# Substitutions in a minibinder against a DUF6323 family protein

The target is a DUF6323 family protein from Halanaerobiaceae, possibly a single domain of it.

Target sequence: METNLSSKKYGLKLTEKDVSEIIKDRERVLNHQGRVELDIKVTVKIIEFLYSSPYVNQDNYSDTVIGLQEIFYYLKSETDDQIADDILLNKIFKLYENICAGSLELLRGREADKLINKIKYQDPDKEVADA

Starting minibinder: SSEEEAEEEIKKLKEETIAEAKALAKEIKELFKRLEEEEDEEEREELEEEIEYLKTIQYKLVEALKFLTFKGVSPEESLYEFKEEMEEVEEILQ

Co-folded model of the target and the binder:
């Protein structure tokens, strides 16, 4: 319900089917990791971020929400919940927009590995934007 | 050394390719906005064709970028593969 309001402003839309699939995917990931989250704040932030992204259009909006949602919980799990959700989200968003050039494949692969290592073994607050 | 020169070139090409991919993505997004408002079927078909053309280029730009981020090969090999992929992009453009 809230996601439809935030997505309508500039032509990008999530249908009821899209929203249902996004929520289903979130529940699947949470269940797989044994997590319980009562709100959808992470998902909403991803939807709002991608609405303004130059890399997102009507053909890929829903799939990209799902992809970043999966990447977020993967990274959260791999880093043993050591980093606050908002900080992790912002690091993911910066990688997606800059070094990954909107490619989920690049983000899932090498850039995710780099970020995991940085968070676990270095300074999790450092910028990751270096090319 | 030639390795250091290749690494410097890779960094420059990464930044340039990322900027090109972003500019192209913005153009594609603008075409989707125009398509949303267009009612004439012929104009809609022309917009859809342009979108697919630009998406093909976008895909290849990202593929080229992958060669510059791949660490399993030497810098010179990364540059070779990148340049080969960019020749395909240039052929699509003309």
């Amino acid at each position: 319900m809230e996601t439809n309001l935030s997505s309508k402003k500039y032509g990008l839309k999530l249908t009821e089917k899209d929203v249902s699939e996004i929520i289903k995917d979130r529940e699947r990931v949470l269940n797989h990791q044994g997590r319980v989250e009562l709100d959808i704040k992470v998902t909403v932030k991803i939807i709002e971020f991608l609405y303004s992204s130059p890399y997102v259009n009507q053909d890929n909006y829903s799939d990209t929400v799902i992809g970043l949602q999966e990447i977020f919980y993967y990274l959260k799990s791999e880093t043993d919940d050591q980093i606050a959700d908002d900080i992790l989200l912002n690091k993911i968003f910066k990688l997606y927009e800059n070094i990954c050039a909107g490619s989920l494949e690049l983000l899932r692969g090498r850039e995710a590995d780099k970020l995991i290592n940085k968070i676990k073994y270095q300074d999790p607050d450092k910028e990751v934007a270096d090319a | 050394s030639s390795e250091e020169e290749a690494e410097e070139e890779i960094k420059k090409l990464k930044e340039e390719t990322i900027a090109e991919a972003k500019a192209l993505a913005k153009e594609i997004k603008e075409l989707f906005k125009r398509l949303e408002e267009e009612e004439d079927e012929e104009e809609r078909e022309e917009l859809e064709e342009e979108i697919e053309y630009l998406k093909t280029i976008q895909y290849k730009l990202v593929e080229a970028l992958k060669f510059l981020t791949f660490k399993g090969v030497s810098p010179e090999e990364s540059l070779y593969e990148f340049k080969e992929e960019m020749e395909e992009v240039e052929e699509i453009l003309q």

All structures and binding outcomes here are computed, and none has been measured.

## 1. p.Lys11Leu and p.Ala25Met

Predicted affinity is much lower than for the starting design, which remains the current lead. Both positions lie in the binder's first helix, where Lys11 only grazes target Ala131 and Ala25 packs against target Tyr55. The mutant has no reliable docked structure. Methionine may be too long for the space beside the tyrosine, although the two substitutions cannot be separated.

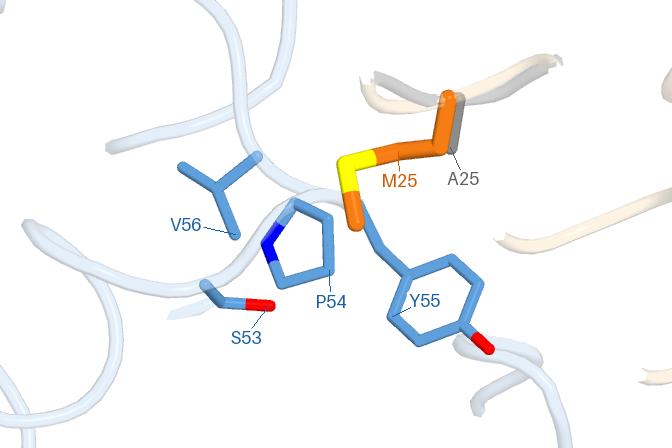
Overlay of p.Ala25Met near target Pro54 and Tyr55, with the old side chain gray, the new one orange and target residues blue. In every panel, a dashed line is a polar contact in that particular model; a bond that most other predictions lack is treated as absent in the text.

## 2. p.Phe32Tyr and p.Phe70Asp

This pair is computed to be favorable, and the mutant becomes the current lead. In the first helix, Tyr32 retains phenylalanine's packing against target Asn57 and Asp59 and adds a hydrogen bond to Asp59. In the loop after the second helix, Asp70 replaces packing against target Arg110 with a salt bridge. Binder Lys29 also gains contact with target Val56, and binder Glu52 no longer sits near the like-charged target Asp59. Either new polar interaction could contribute to the gain.

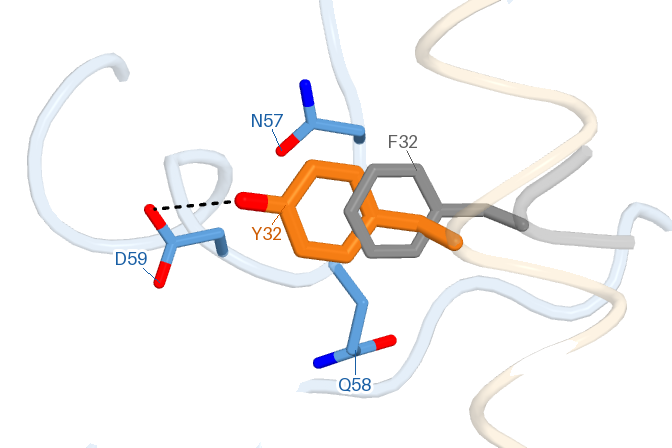
p.Phe32Tyr beside target Asn57, Gln58 and Asp59.

## 3. p.Lys29Tyr and p.Asp70Gln

The mutant is expected to be a far weaker binder than the current lead, and its placement is uncertain. Lys29, in the binder's first helix, hydrogen-bonds to the backbone of target Tyr51, Ser53 and Val56. A tyrosine hydroxyl cannot serve several carbonyls as an ammonium group can, and neutral Gln70 cannot keep the salt bridge to target Arg110. Either loss may matter.

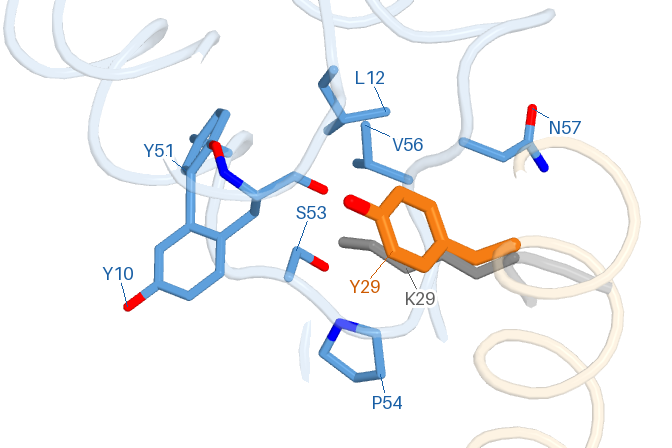
Overlay of p.Lys29Tyr near target Tyr51, Ser53 and Val56.

## 4. p.Lys22Arg and p.Glu36Arg

Predicted affinity is essentially unchanged, so neither first-helix substitution is kept. Arg22 preserves lysine's packing on target Pro54 and Tyr55 and adds a salt bridge to target Glu97. Whereas Glu36 only brushes target Gln58, Arg36 hydrogen-bonds to the backbone of target Gly11 and lies against target Lys13. Repulsion from that lysine may offset the added bonds.

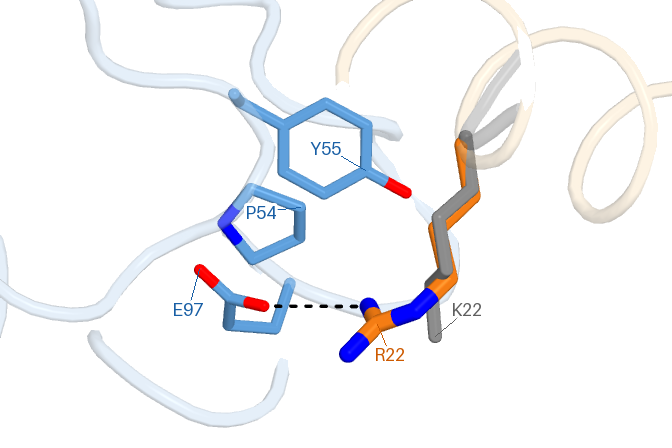
p.Lys22Arg with target Pro54, Tyr55 and Glu97.

## 5. p.Lys14Arg and p.Ala25Ile

These substitutions are predicted to diminish binding sharply and are discarded. The binder docks differently: along its first helix, position 14 moves from target Ile99 to Asn98, and position 25 from target Tyr55 to Pro54. This second enlargement of Ala25 again suggests limited room there, though Arg14 may share responsibility.

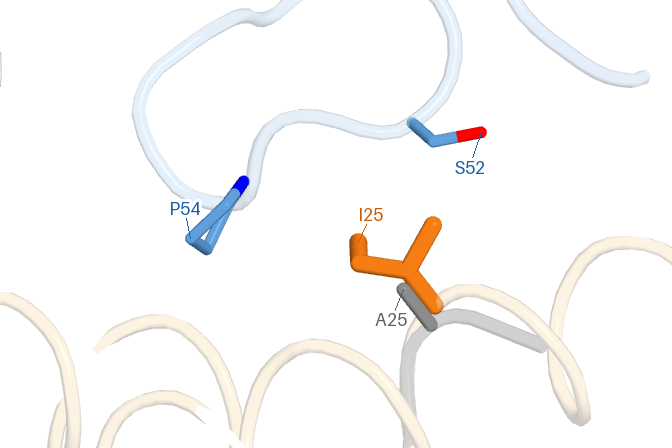
Overlay of p.Ala25Ile near target Ser52 and Pro54.

## 6. p.Lys29Glu and p.Thr69Val

The combination is computed to be strongly unfavorable, and the current lead stands. In an altered binding orientation, Glu29 packs against and hydrogen-bonds to target Tyr10, abandoning lysine's backbone partners. A carboxylate cannot donate hydrogen bonds to carbonyls, which plausibly explains the shift. Position 69, at the end of the binder's second helix, makes only marginal contacts as either threonine or valine.

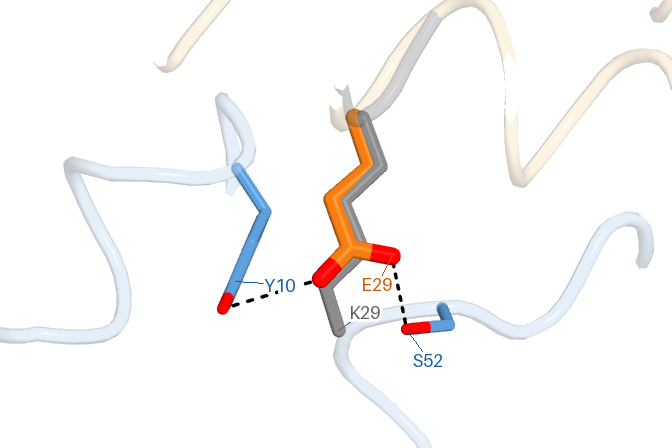
Overlay of p.Lys29Glu near target Tyr10 and Ser52.

## 7. p.Glu8Ala and p.Gln94Asn

The pair is computed to be neutral and is not adopted. Position 8 lies early in the binder's first helix and position 94 at its C-terminus. Neither makes a persistent target contact before or after substitution, consistent with the lack of effect.

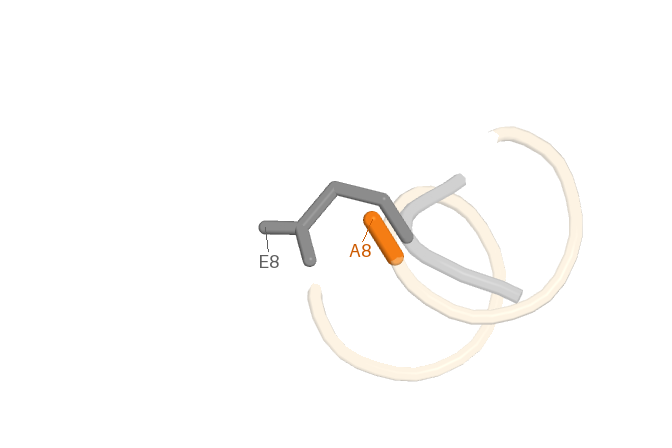
p.Glu8Ala, with no target residue close enough to be drawn.

## 8. p.Lys22Asn and p.Lys66Arg

A much weaker binder is expected, and the current lead is retained. No dependable complex emerges. Binder Lys22 normally lays its long side chain against target Pro54 and Tyr55, a contact that arginine preserves but asparagine may be too short to make. Lys66, in the second helix, packs on target Glu105 and Leu106 and forms a salt bridge with the glutamate. Arginine keeps that charge, making Asn22 the likelier cause.

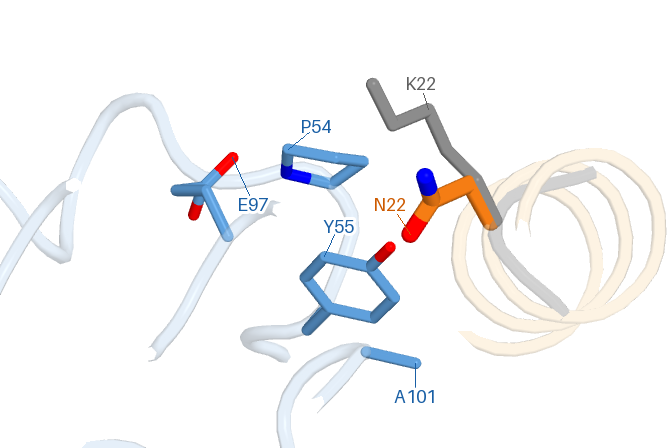
Overlay of p.Lys22Asn near target Pro54, Tyr55 and Glu97.

## 9. p.Ile18Thr and p.Ile28Phe

Predicted affinity is far lower, and both first-helix substitutions are dropped. Ile18 packs against target Asn98 and Ile99, while Ile28 scarcely reaches target Asn57. The mutant cannot be placed with confidence. Threonine offers less nonpolar surface to the target isoleucine, and the phenylalanine ring could crowd its neighbors, but the individual effects are unresolved.

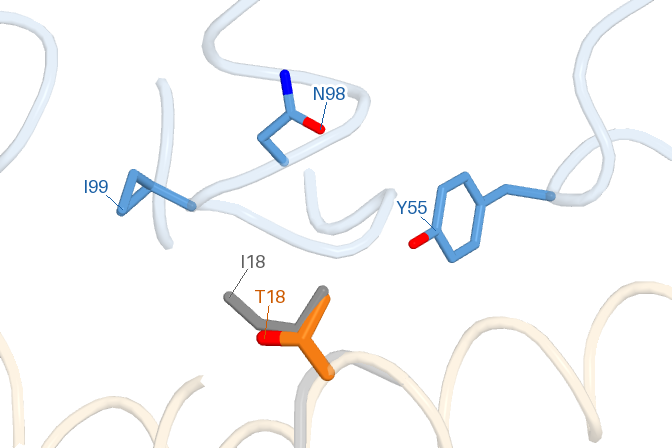
Overlay of p.Ile18Thr near target Tyr55, Asn98 and Ile99.

## 10. p.Lys22Asn and p.Val62Leu

Together these are computed to be highly unfavorable, leaving the current lead in place. Docking is again unreliable. Val62, in the binder's second helix, only skims target Ala101, Ser103 and Leu106, so it has little contact to lose. The recurrence of Asn22 with a different partner strengthens the inference that target Pro54 and Tyr55 need a long side chain against them.

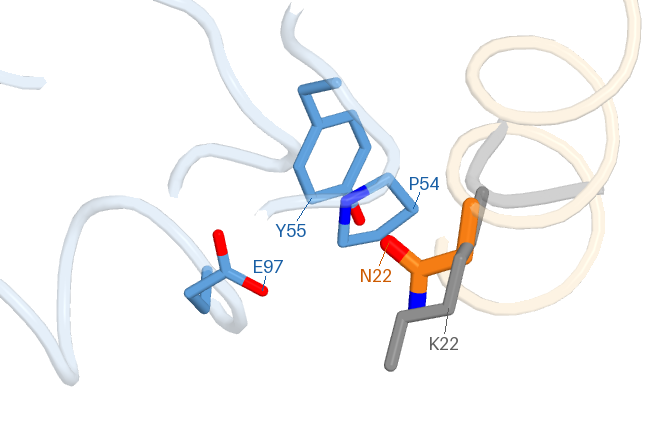
Overlay of p.Lys22Asn beside target Pro54, Tyr55 and Glu97.

## 11. p.Ile18Leu and p.Asp70Leu

The mutant is expected to bind much more weakly and is set aside. It has no well-defined position on the target. Leu18 keeps isoleucine's hydrophobicity but changes the branching presented to target Asn98 and Ile99, while Leu70 removes the charge paired with target Arg110. Since the starting design docks with a nonpolar residue at 70, shape at 18 may be important, though it is not tested alone.

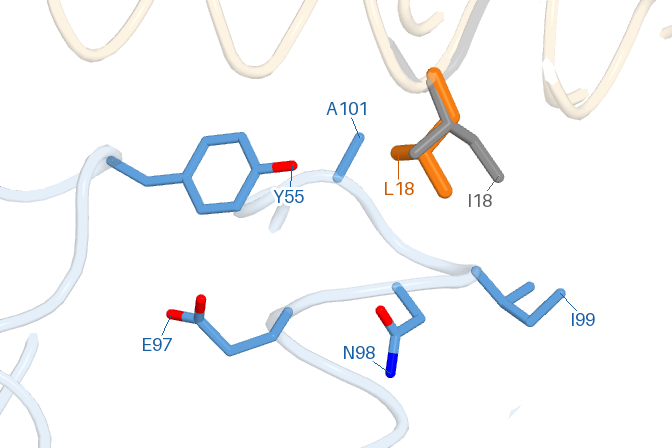
Overlay of p.Ile18Leu near target Asn98, Ile99 and Ala101.

## 12. p.Val62His and p.Lys71Asp

These substitutions are predicted to boost binding, and the mutant becomes the current lead, retaining Tyr32 and Asp70. Where valine makes only glancing contacts, His62 hydrogen-bonds to the backbone of target Ala101 and packs on target Ser103. In the binder loop, Lys71 sits loosely near target Arg110 and Lys114, both positive, whereas Asp71 forms a salt bridge with Lys114. The two additions apparently outweigh the loss of binder Lys29's hydrogen bond to target Tyr51.

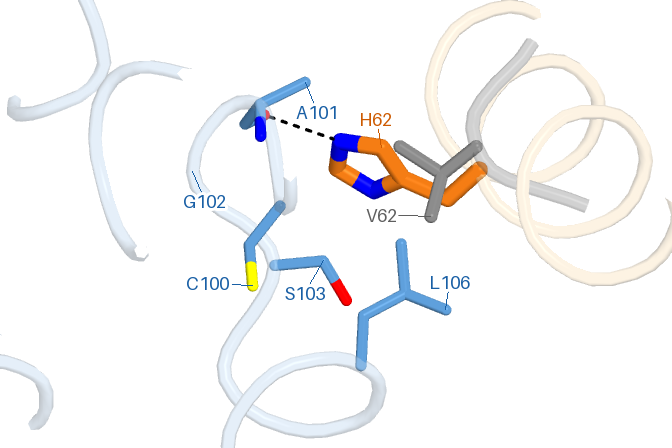
p.Val62His with target Ala101, Gly102, Ser103 and Leu106.

## 13. p.Ala25Met and p.Leu65Thr

Predicted affinity is much lower than for the current lead, which is kept. No credible binding mode is found. Met25 again puts bulk where alanine fits against target Tyr55. In the second helix, Thr65 replaces a leucine that packs on target Leu106 with a shorter, more polar side chain. Crowding at 25 would fit all the mutants there, but Thr65 may also contribute.

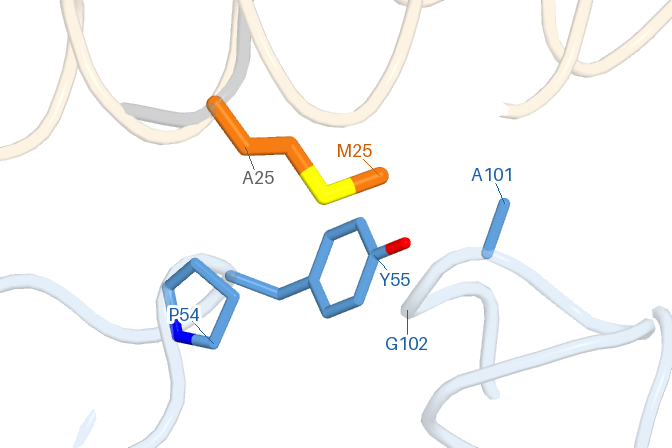
Overlay of p.Ala25Met near target Pro54, Tyr55 and Ala101.

## 14. p.Ala21Leu and p.Leu65Arg

This pair is predicted to diminish binding severely and is not carried forward. The modelled complex is too uncertain to assign contacts. Ala21, in the binder's first helix, lightly touches target Tyr55 and Ala101, and leucine may overfill that gap. Arg65 brings a charge to a position that packs against nonpolar target Leu106. Both are plausible liabilities.

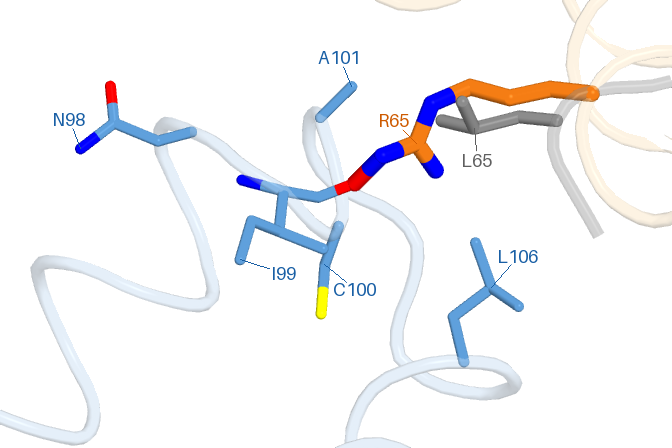
p.Ala21Leu's companion substitution, p.Leu65Arg, near target Ile99, Ala101 and Leu106.

## 15. p.Lys14Asn and p.Lys66Pro

Expected binding is about the same, and the current lead is unchanged. Asn14 loses lysine's contact with target Ile99. Pro66 gives up the salt bridge to target Glu105, but still packs on target Leu106 and makes a backbone hydrogen bond to target Arg110. Binder Ile18 and Leu65 lose contact with target Ile99 and Leu106, respectively, while binder Glu63 escapes the like charge of target Glu105. The contacts do not fully explain this tolerance, particularly for a proline within a helix.

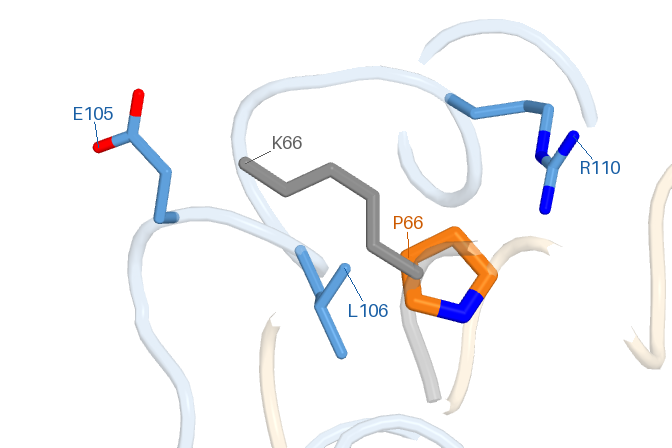
p.Lys66Pro with target Glu105, Leu106 and Arg110.

## 16. p.Lys66Arg and p.Thr69Gln

These second-helix substitutions leave predicted affinity roughly level and are not retained. Arg66 packs on target Leu106 without the salt bridge to target Glu105, again suggesting that this bridge is dispensable. Thr69 packs on target Ile99 in the current lead, whereas Gln69 makes only faint contacts. Binder Lys14 and Asp70 also lose packing on target Ile99 and Arg110, respectively. The tolerance of Arg66 here further implicates Asn22 in mutant 8.

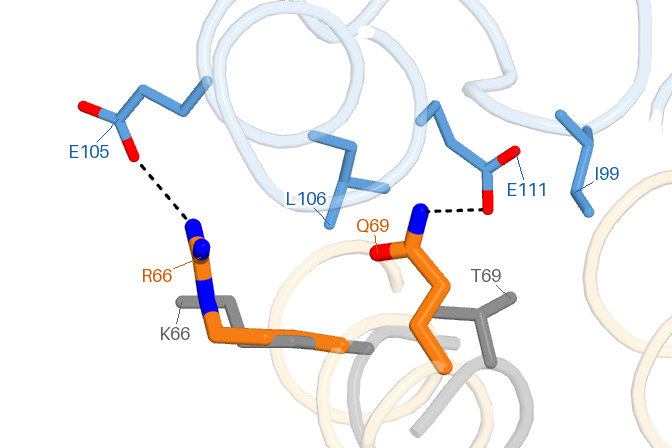
p.Thr69Gln and p.Lys66Arg with target Ile99, Glu105, Leu106 and Glu111.

## 17. p.Lys29Glu and p.Glu36Lys

The mutant is expected to be a weaker binder, so the current lead stays. Glu29 still packs on target Asn57 but loses the hydrogen bonds to the backbone of target Ser53 and Val56, along with the packing on Val56. Position 36 merely trades a marginal contact with target Gln58 for one with target Gly11. The loss therefore probably arises at 29, in keeping with the earlier replacements of this lysine.

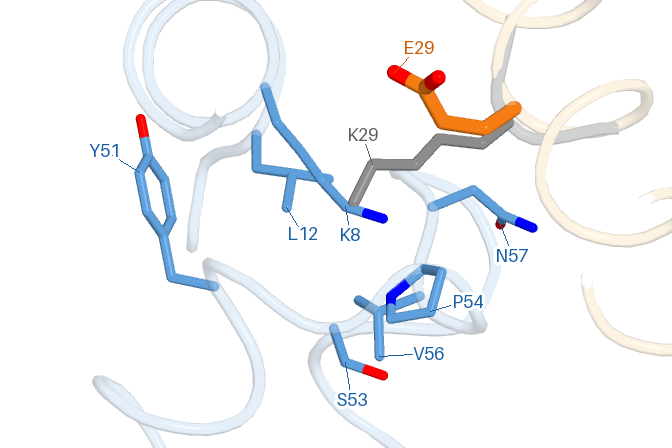
p.Lys29Glu with target Tyr51, Ser53, Val56 and Asn57.

## 18. p.Ala21Lys and p.Lys26Tyr

Both first-helix substitutions are discarded, as the pair is computed to be very unfavorable. Tyr26 packs on target Pro54 as lysine does. Lys21 gains a hydrogen bond to the backbone of target Ala101, but binder His62 loses its own bond to that residue. Binder Tyr32 also loses its hydrogen bond to target Asp59, and binder Lys14 its packing on target Ile99. A long side chain at 21 may compete with His62 and disturb the wider fit.

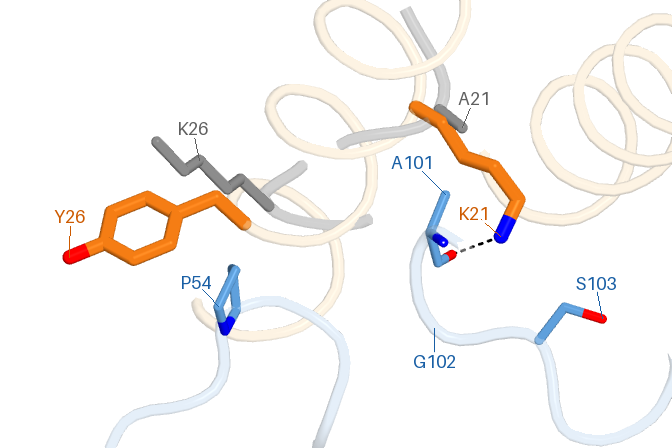
p.Ala21Lys and p.Lys26Tyr with target Pro54, Ala101, Gly102 and Ser103.

## Final design and target preferences

The best design is mutant 12, carrying p.Phe32Tyr, p.Val62His, p.Phe70Asp and p.Lys71Asp. Its interface is modelled with confidence, and its predicted affinity is much higher than that of the starting design.

Final sequence: SSEEEAEEEIKKLKEETIAEAKALAKEIKELYKRLEEEEDEEEREELEEEIEYLKTIQYKLHEALKFLTDDGVSPEESLYEFKEEMEEVEEILQ

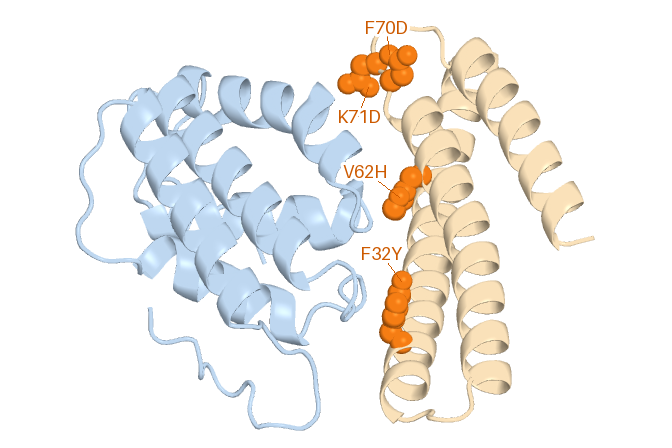
The final complex, with the target pale blue, the binder pale orange and side chains that differ from the start as orange spheres.

Because every mutant carries two substitutions, preferences at single positions are inferences. Along the binder's first helix, the predictions favor isoleucine at 18 against target Asn98 and Ile99, alanine at 21 and 25 near target Tyr55, and a long lysine or arginine at 22 across target Pro54 and Tyr55. They also favor Lys29 donating hydrogen bonds to the backbone of target Ser53 and Val56, and Tyr32 bonding to target Asp59.

In the second helix and following loop, they favor His62 against the backbone of target Ala101, leucine at 65 beside target Leu106, and aspartates at 70 and 71 opposite target Arg110 and Lys114. Binder positions 8, 14, 36, 66, 69 and 94 each tolerate at least one replacement. The predictions argue against enlarging Ala21 or Ala25, shortening residue 22, replacing Ile18 or Lys29, and making residue 65 polar or charged.